Minibinder design against the replication protein of Lysinibacillus composti

The target is the replication protein of Lysinibacillus composti, possibly a single domain of it.

Target sequence: MSTNQPKKTITLAPPEELWNFNLLIKDPNAMAFYPSVAERIGLNEAILLTKLEFLLNESTVEVEGYKWVRKTYAEWKKVLPMWSEDMFKRILLKLEKEGFIIATTDYNKVLFDNTKWYRINYDKVEEAFY

Starting binder: SNEELFEEYMDNMMEYLEQYEDASVDELEELLELVEASLEEVKKDYKNSKDKKEKEELKILIEVSEIMIDIIEEMIEEKSQ

Predicted structure:
Amino acid sequence: MSTNQPKKTITLAPPEELWNFNLLIKDPNAMAFYPSVAERIGLNEAILLTKLEFLLNESTVEVEGYKWVRKTYAEWKKVLPMWSEDMFKRILLKLEKEGFIIATTDYNKVLFDNTKWYRINYDKVEEAFY
Amino acid sequence: SNEELFEEYMDNMMEYLEQYEDASVDELEELLELVEASLEEVKKDYKNSKDKKEKEELKILIEVSEIMIDIIEEMIEEKSQ
């Protein structure tokens, strides 16, 4: 590996501290989003996709080789309280319809639990944005 | 809240059972076996859980499942007469 570095070497993978840049306000839930995703899909969809990615990275729930996030719309509202349950429904359905997330009820314990389990379709993200 | 979650599950359960309105006794008995098996797994999870919030949610699943079983048994009795 070469150690020959130019004067403006930039680290491509920011550490976790860079996600908490100097904040205008002290909000521990401040988050980033991808402007390219917002332009292609929609601002709300880009924000939700970023939050879902964060939650998936924290998730310990793994089924069939994938990590999942299981949430009702009311539980989503606790995470992103600026949106109504109806907004979560629209945003999540749009992301699913366009193929960027996968949603299922198949892993619920009982027949009457309609809570959805969500993951990112990384193949679709790569196809659309790389 | 727990009360809102219980009511949501009750509504979902009743909606699910609508598709069995004209089901045969054999079909209802198969459904009953499925619901009883899932209830036993939920009860095991409840007994083994150490998370208070998880146990509260599992208790609600148990309560709605027991009501569902009672309703299915009544449907079988009605069709067997």

All structures here are computer models of target and binder, and the binding outcomes are predicted from them, not measured.

Trial 1. When Y to H at position 9 and M to P at position 13 are introduced into the starting binder, predicted binding is greatly weakened. Both positions are in the binder's first helix, where Y9 lies against target F112 and D113, and M13 also meets F112. The variant cannot be placed reliably on the target. Histidine offers less nonpolar surface and proline disrupts helices, so either change could be responsible.

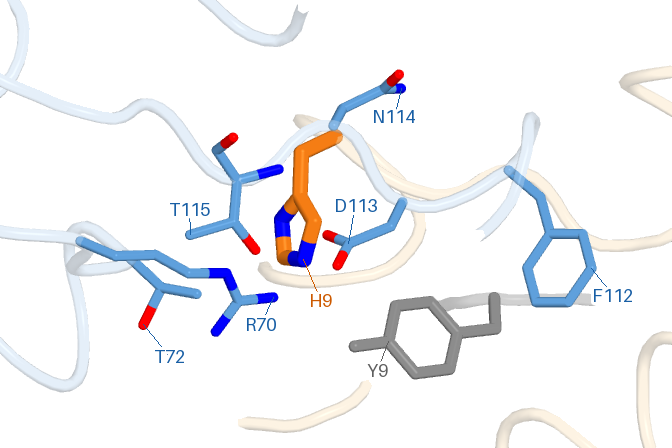
Y to H at position 9, overlaid on the earlier pose near target R70, F112 and D113, with the old side chain gray, the new one orange and target residues blue. Throughout, dashed lines are the polar contacts of just the one model drawn; a bond that most other predictions lack is treated as absent in the text.

Trial 2. Following D to G at position 45 and V to T at position 64, the binder is predicted to bind far less tightly. D45, in the second helix, forms a salt bridge with target K109, while V64, in the third, touches target F112. No dependable complex emerges. Glycine may loosen its helix, and threonine brings a hydroxyl to a nonpolar contact, but the effects cannot be separated.

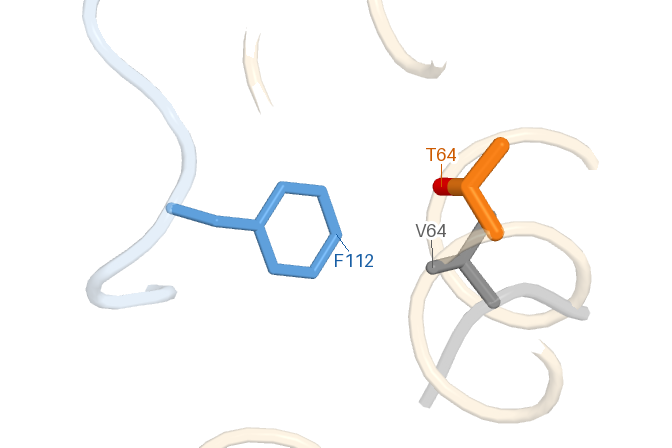
V to T at position 64, with target F112.

Trial 3. Swap in Y to K at position 9 and V to W at position 42, and the design ends up a much weaker binder in the prediction. Its placement on the target becomes uncertain. Lysine takes away the ring that lay against target F112 and D113. V42, in the second helix, only grazes target K109 and V110, and tryptophan may be too large there. Either could account for the loss.

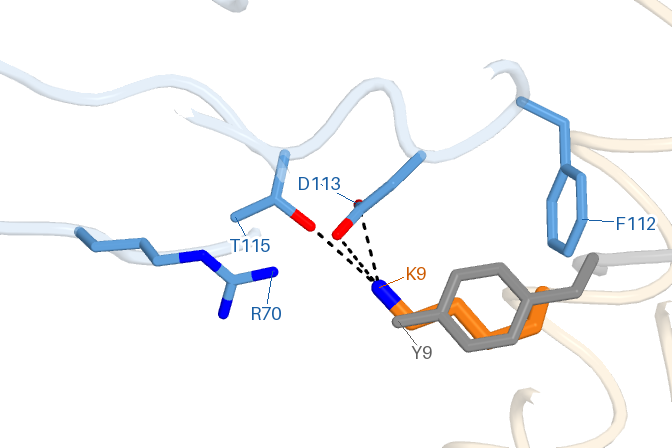
Y to K at position 9, with target R70, F112, D113 and T115.

Trial 4. Bearing E to H at position 57 and S to Q at position 65, both in the third helix, the binder is expected to bind less strongly. Position 57 has no lasting contact with the target before or after. S65 touches target F112, and the longer Q65 reaches V110 as well. Elsewhere, binder S38 gains a hydrogen bond to the backbone of target K109, but binder L34 leaves target L111 and binder L58 leaves K109. The interface may have shifted at the expense of its nonpolar contacts, though neither change is tested alone.

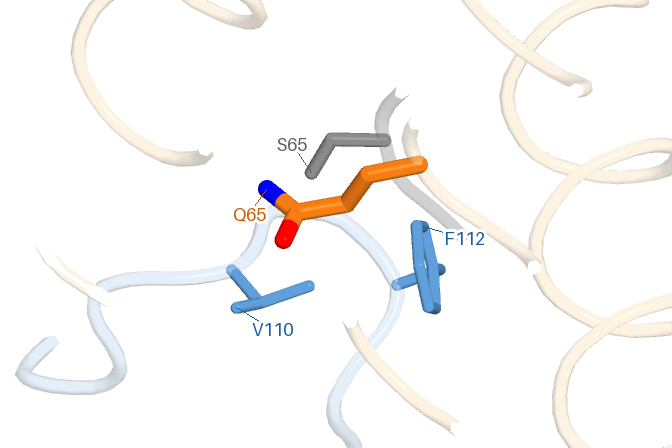
S to Q at position 65, with target V110 and F112.

Trial 5. When introduced into this binder, L to R at position 34 and V to A at position 64 have essentially no effect on predicted binding. L34, in the second helix, rests against target L111, which R34 only brushes. A64 keeps the contact with target F112. This suggests that the leucine contact is dispensable and that a smaller nonpolar side chain suffices at 64.

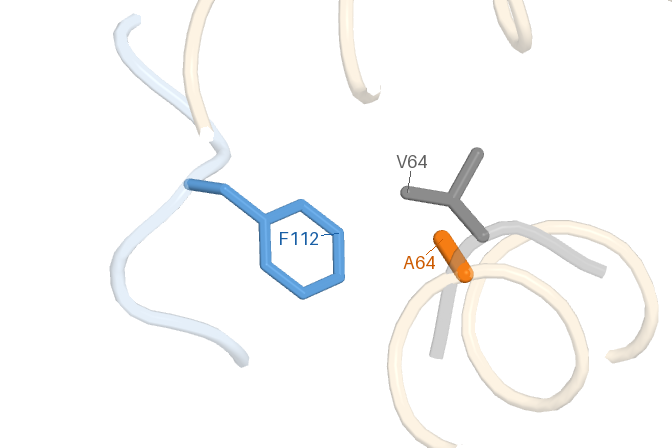
V to A at position 64, with target F112.

Trial 6. Logged L to W at position 34 and L to Y at position 61. Predicted affinity for the target: much worse. In the running best, still the starting binder, L34 meets target L111, and L61, in the third helix, lies along target K109. With both leucines replaced, the model finds no trustworthy binding position. The larger rings may crowd the target or the binder's own helices, and this trial alone cannot say which ring matters.

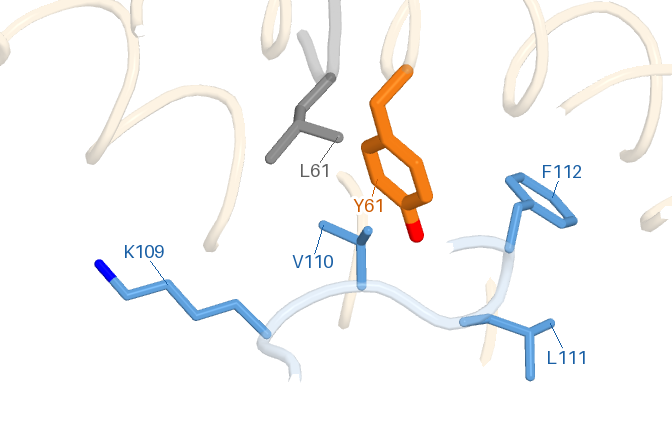
L to Y at position 61, with target K109, V110, L111 and F112.

Trial 7. When D to L at position 45 is introduced into the running best, predicted binding is essentially unchanged. The salt bridge to target K109 gives way to a nonpolar contact with the same residue. Lysine has a hydrocarbon stem below its charged tip, so a leucine against it plausibly makes up for the lost ion pair. The binder keeps D45, although the charge appears optional.

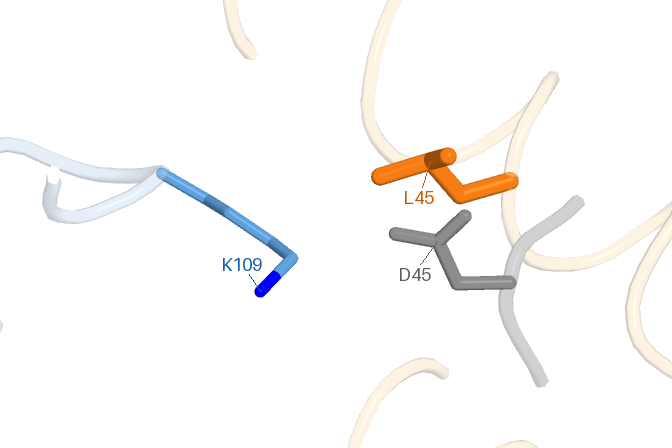
D to L at position 45, with target K109.

Trial 8. Following L to Y at position 31 and D to E at position 45, the binder is expected to bind far less tightly. L31, in the second helix, has only a glancing contact with target L111, and D45 pairs with target K109. The variant's position on the target is unresolved. Glutamate keeps the charge and position 45 accepts leucine, which casts some suspicion on the bulky Y31, but the extra length of E45 could also matter.

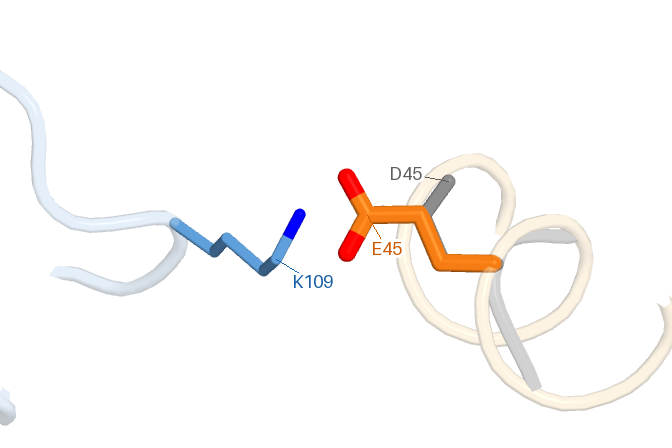
D to E at position 45, overlaid on the earlier pose beside target K109.

Trial 9. Swap in L to Y at position 61 by itself, and the design ends up a far weaker predicted binder. Where L61 lay against target K109, the tyrosine variant yields no credible complex. A rigid ring with a polar tip probably fits poorly in the space leucine fills. This change is enough to explain trial 6, leaving the effect of W34 unknown.

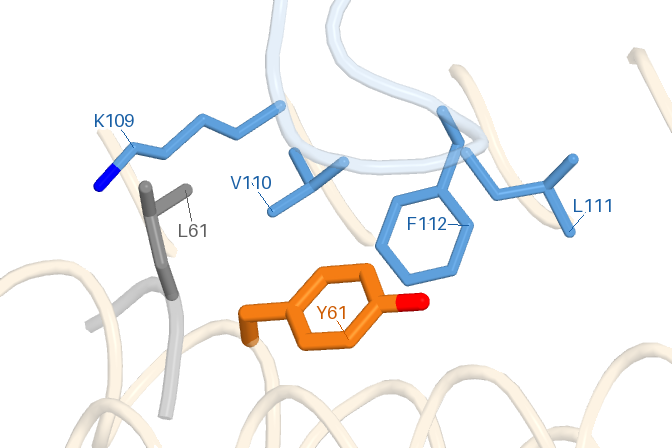
L to Y at position 61 as a single change, with target K109 through F112.

Trial 10. Bearing M to Q at position 13, the binder binds much less strongly in the model. M13 presses against target F112, and with Q13 the binder has no well-defined place on the target. Glutamine is close to methionine in size but ends in a polar amide, so the likely cost is the loss of a nonpolar partner for the phenyl ring.

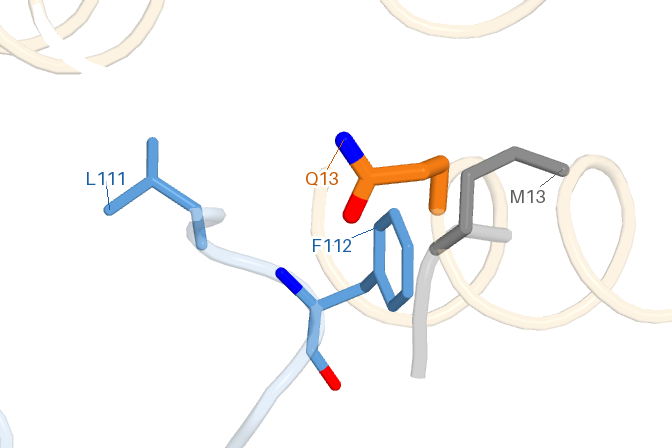
M to Q at position 13, with target L111 and F112.

Trial 11. When introduced into this binder, M to F at position 13 and S to D at position 65 severely impair predicted binding. M13 and S65 both touch target F112, and the variant cannot be docked with any certainty. Phenylalanine is nonpolar but broader and stiffer than methionine, while aspartate would put a charge beside the target's ring. Either could be at fault.

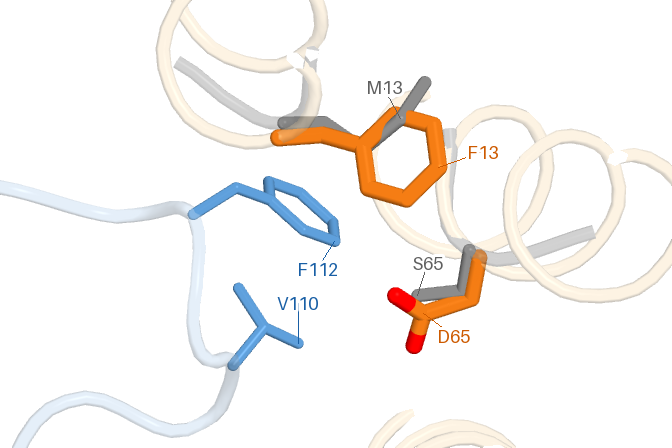
M to F at position 13 and S to D at position 65, overlaid on the earlier pose near target V110 and F112.

Trial 12. Logged S to A at position 38. Predicted affinity for the target: improved. S38, in the second helix, lightly touches target K109 and V110, and A38 only skims K109, so the contacts do not explain the gain. Alanine favors helices more than serine does and has no hydroxyl to bury, either of which may help. The design with A38 becomes the running best.

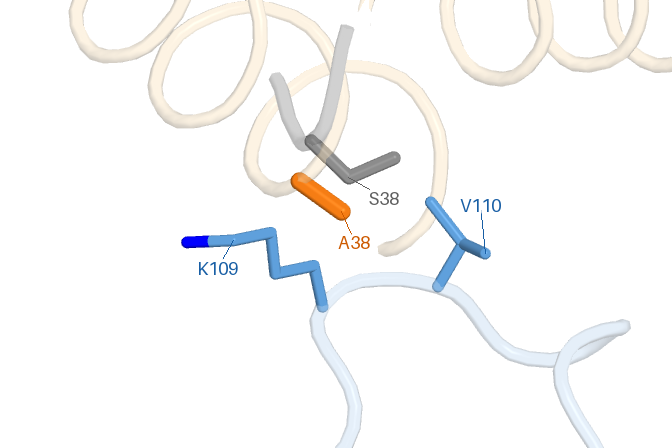
S to A at position 38, with target K109 and V110.

Trial 13. When Q to K at position 19 and V to T at position 35 are introduced into the running best, predicted binding is weakened. Position 19, in the first helix, makes no persistent target contact with either side chain. Position 35, in the second, just reaches target L111 both before and after. Binder L61 moves from target K109 to F112. These small differences give no clear cause, and neither change is kept.

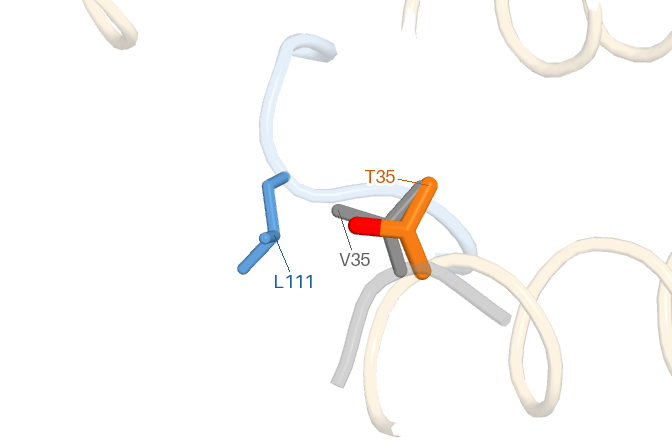
V to T at position 35, with target L111.

Trial 14. Following V to I at position 35 and A to M at position 38, the binder is predicted to bind far less tightly. Both original side chains sit at the edge of contact, V35 with target L111 and A38 with target K109. I35 now rests against L111, M38 meets target V110 and L111, and binder L61 picks up target F112. The added contact brings no benefit, perhaps because the extra bulk wedges the second helix against this target loop. Neither change can be blamed alone.

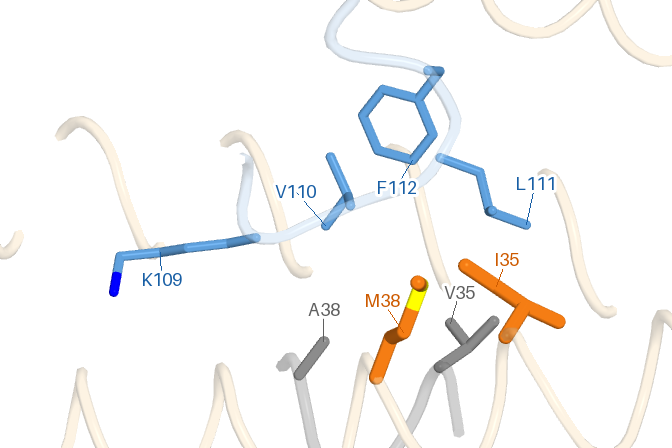
A to M at position 38 and V to I at position 35, with target K109 through F112.

Trial 15. Swap in L to A at position 34, and the design is expected to bind about as well as the running best. The contact between L34 and target L111 disappears, and A34 finds no replacement. Together with trial 5, this suggests that position 34 contributes little. The running best keeps L34.

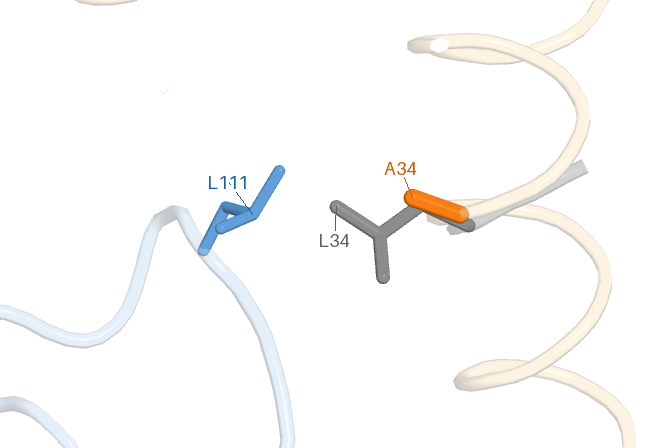
L to A at position 34, with target L111.

Trial 16. Bearing E to Y at position 8 and V to T at position 35, the binder is predicted to bind more strongly. E8, in the first helix, has no stable target contact, whereas Y8 lies against target T72 and hydrogen bonds to N114 and T115. T35, like V35, only grazes target L111. Binder Y9 gains a hydrogen bond to target R70, and binder Y16 and L61 now meet target F112. In exchange, binder N12 loses its hydrogen bond to the F112 backbone, L61 leaves target K109, and binder S65 leaves F112.

Tyrosine's ring and hydroxyl suit this small polar patch, and T35 also appears in the weaker design of trial 13. Y8 is therefore the likelier source of the gain, though it is not tested alone. Both changes are carried forward.

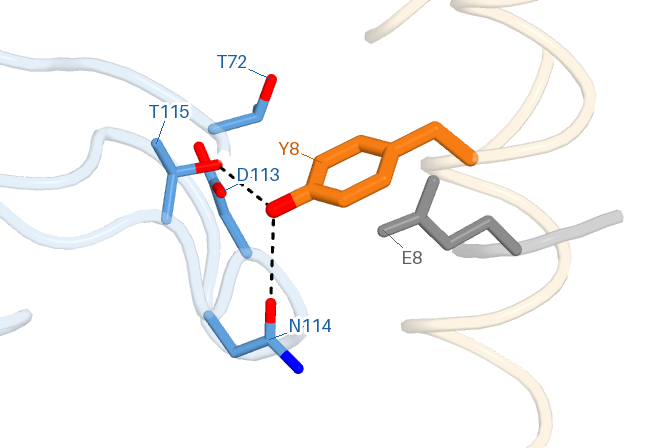
E to Y at position 8, with target T72, D113, N114 and T115.

The overall best design combines E to Y at position 8, V to T at position 35 and S to A at position 38. It is predicted to bind far better than the starting binder, and its interface is modeled with confidence.

Final binder: SNEELFEYYMDNMMEYLEQYEDASVDELEELLELTEAALEEVKKDYKNSKDKKEKEELKILIEVSEIMIDIIEEMIEEKSQ

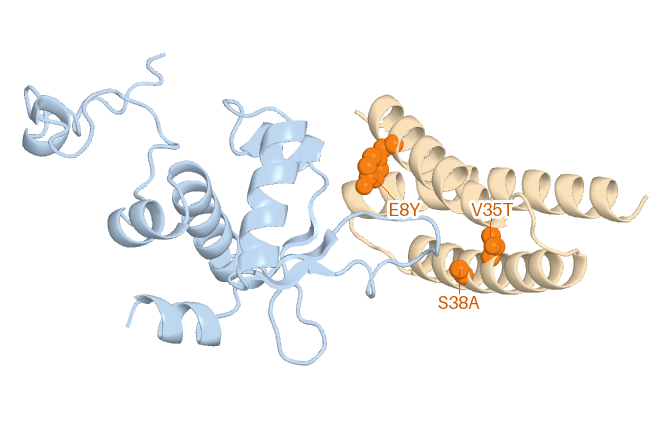
The whole final complex, with the target pale blue, the binder pale orange and side chains that differ from the start as orange spheres.

The predictions favor a binder that grips the target loop from K109 to T115, centered on F112. Binder Y9, N12, M13, Y16, L61, V64 and M68 surround that ring with a largely nonpolar surface, and Y16 also covers target L111. Methionine is favored at 13 and leucine at 61, while 64 appears to accept valine or alanine. On one side, the models favor tyrosines that combine ring contact with hydrogen bonding: binder Y8 to target T72, N114 and T115, and binder Y9 to target D113 and the strand residue R70. Binder N12 adds a hydrogen bond to target N114. On the other side, target K109 is met by binder L58 and by either aspartate or leucine at 45. Position 38 does best with alanine, and 34 tolerates arginine or alanine.

The clearest things to avoid, on these predictions, are a polar amide at 13 and tyrosine at 61. Paired changes also argue, less directly, against replacing Y9, lengthening or charging position 65, and adding bulk at 31, 35, 38 or 42 in the second helix.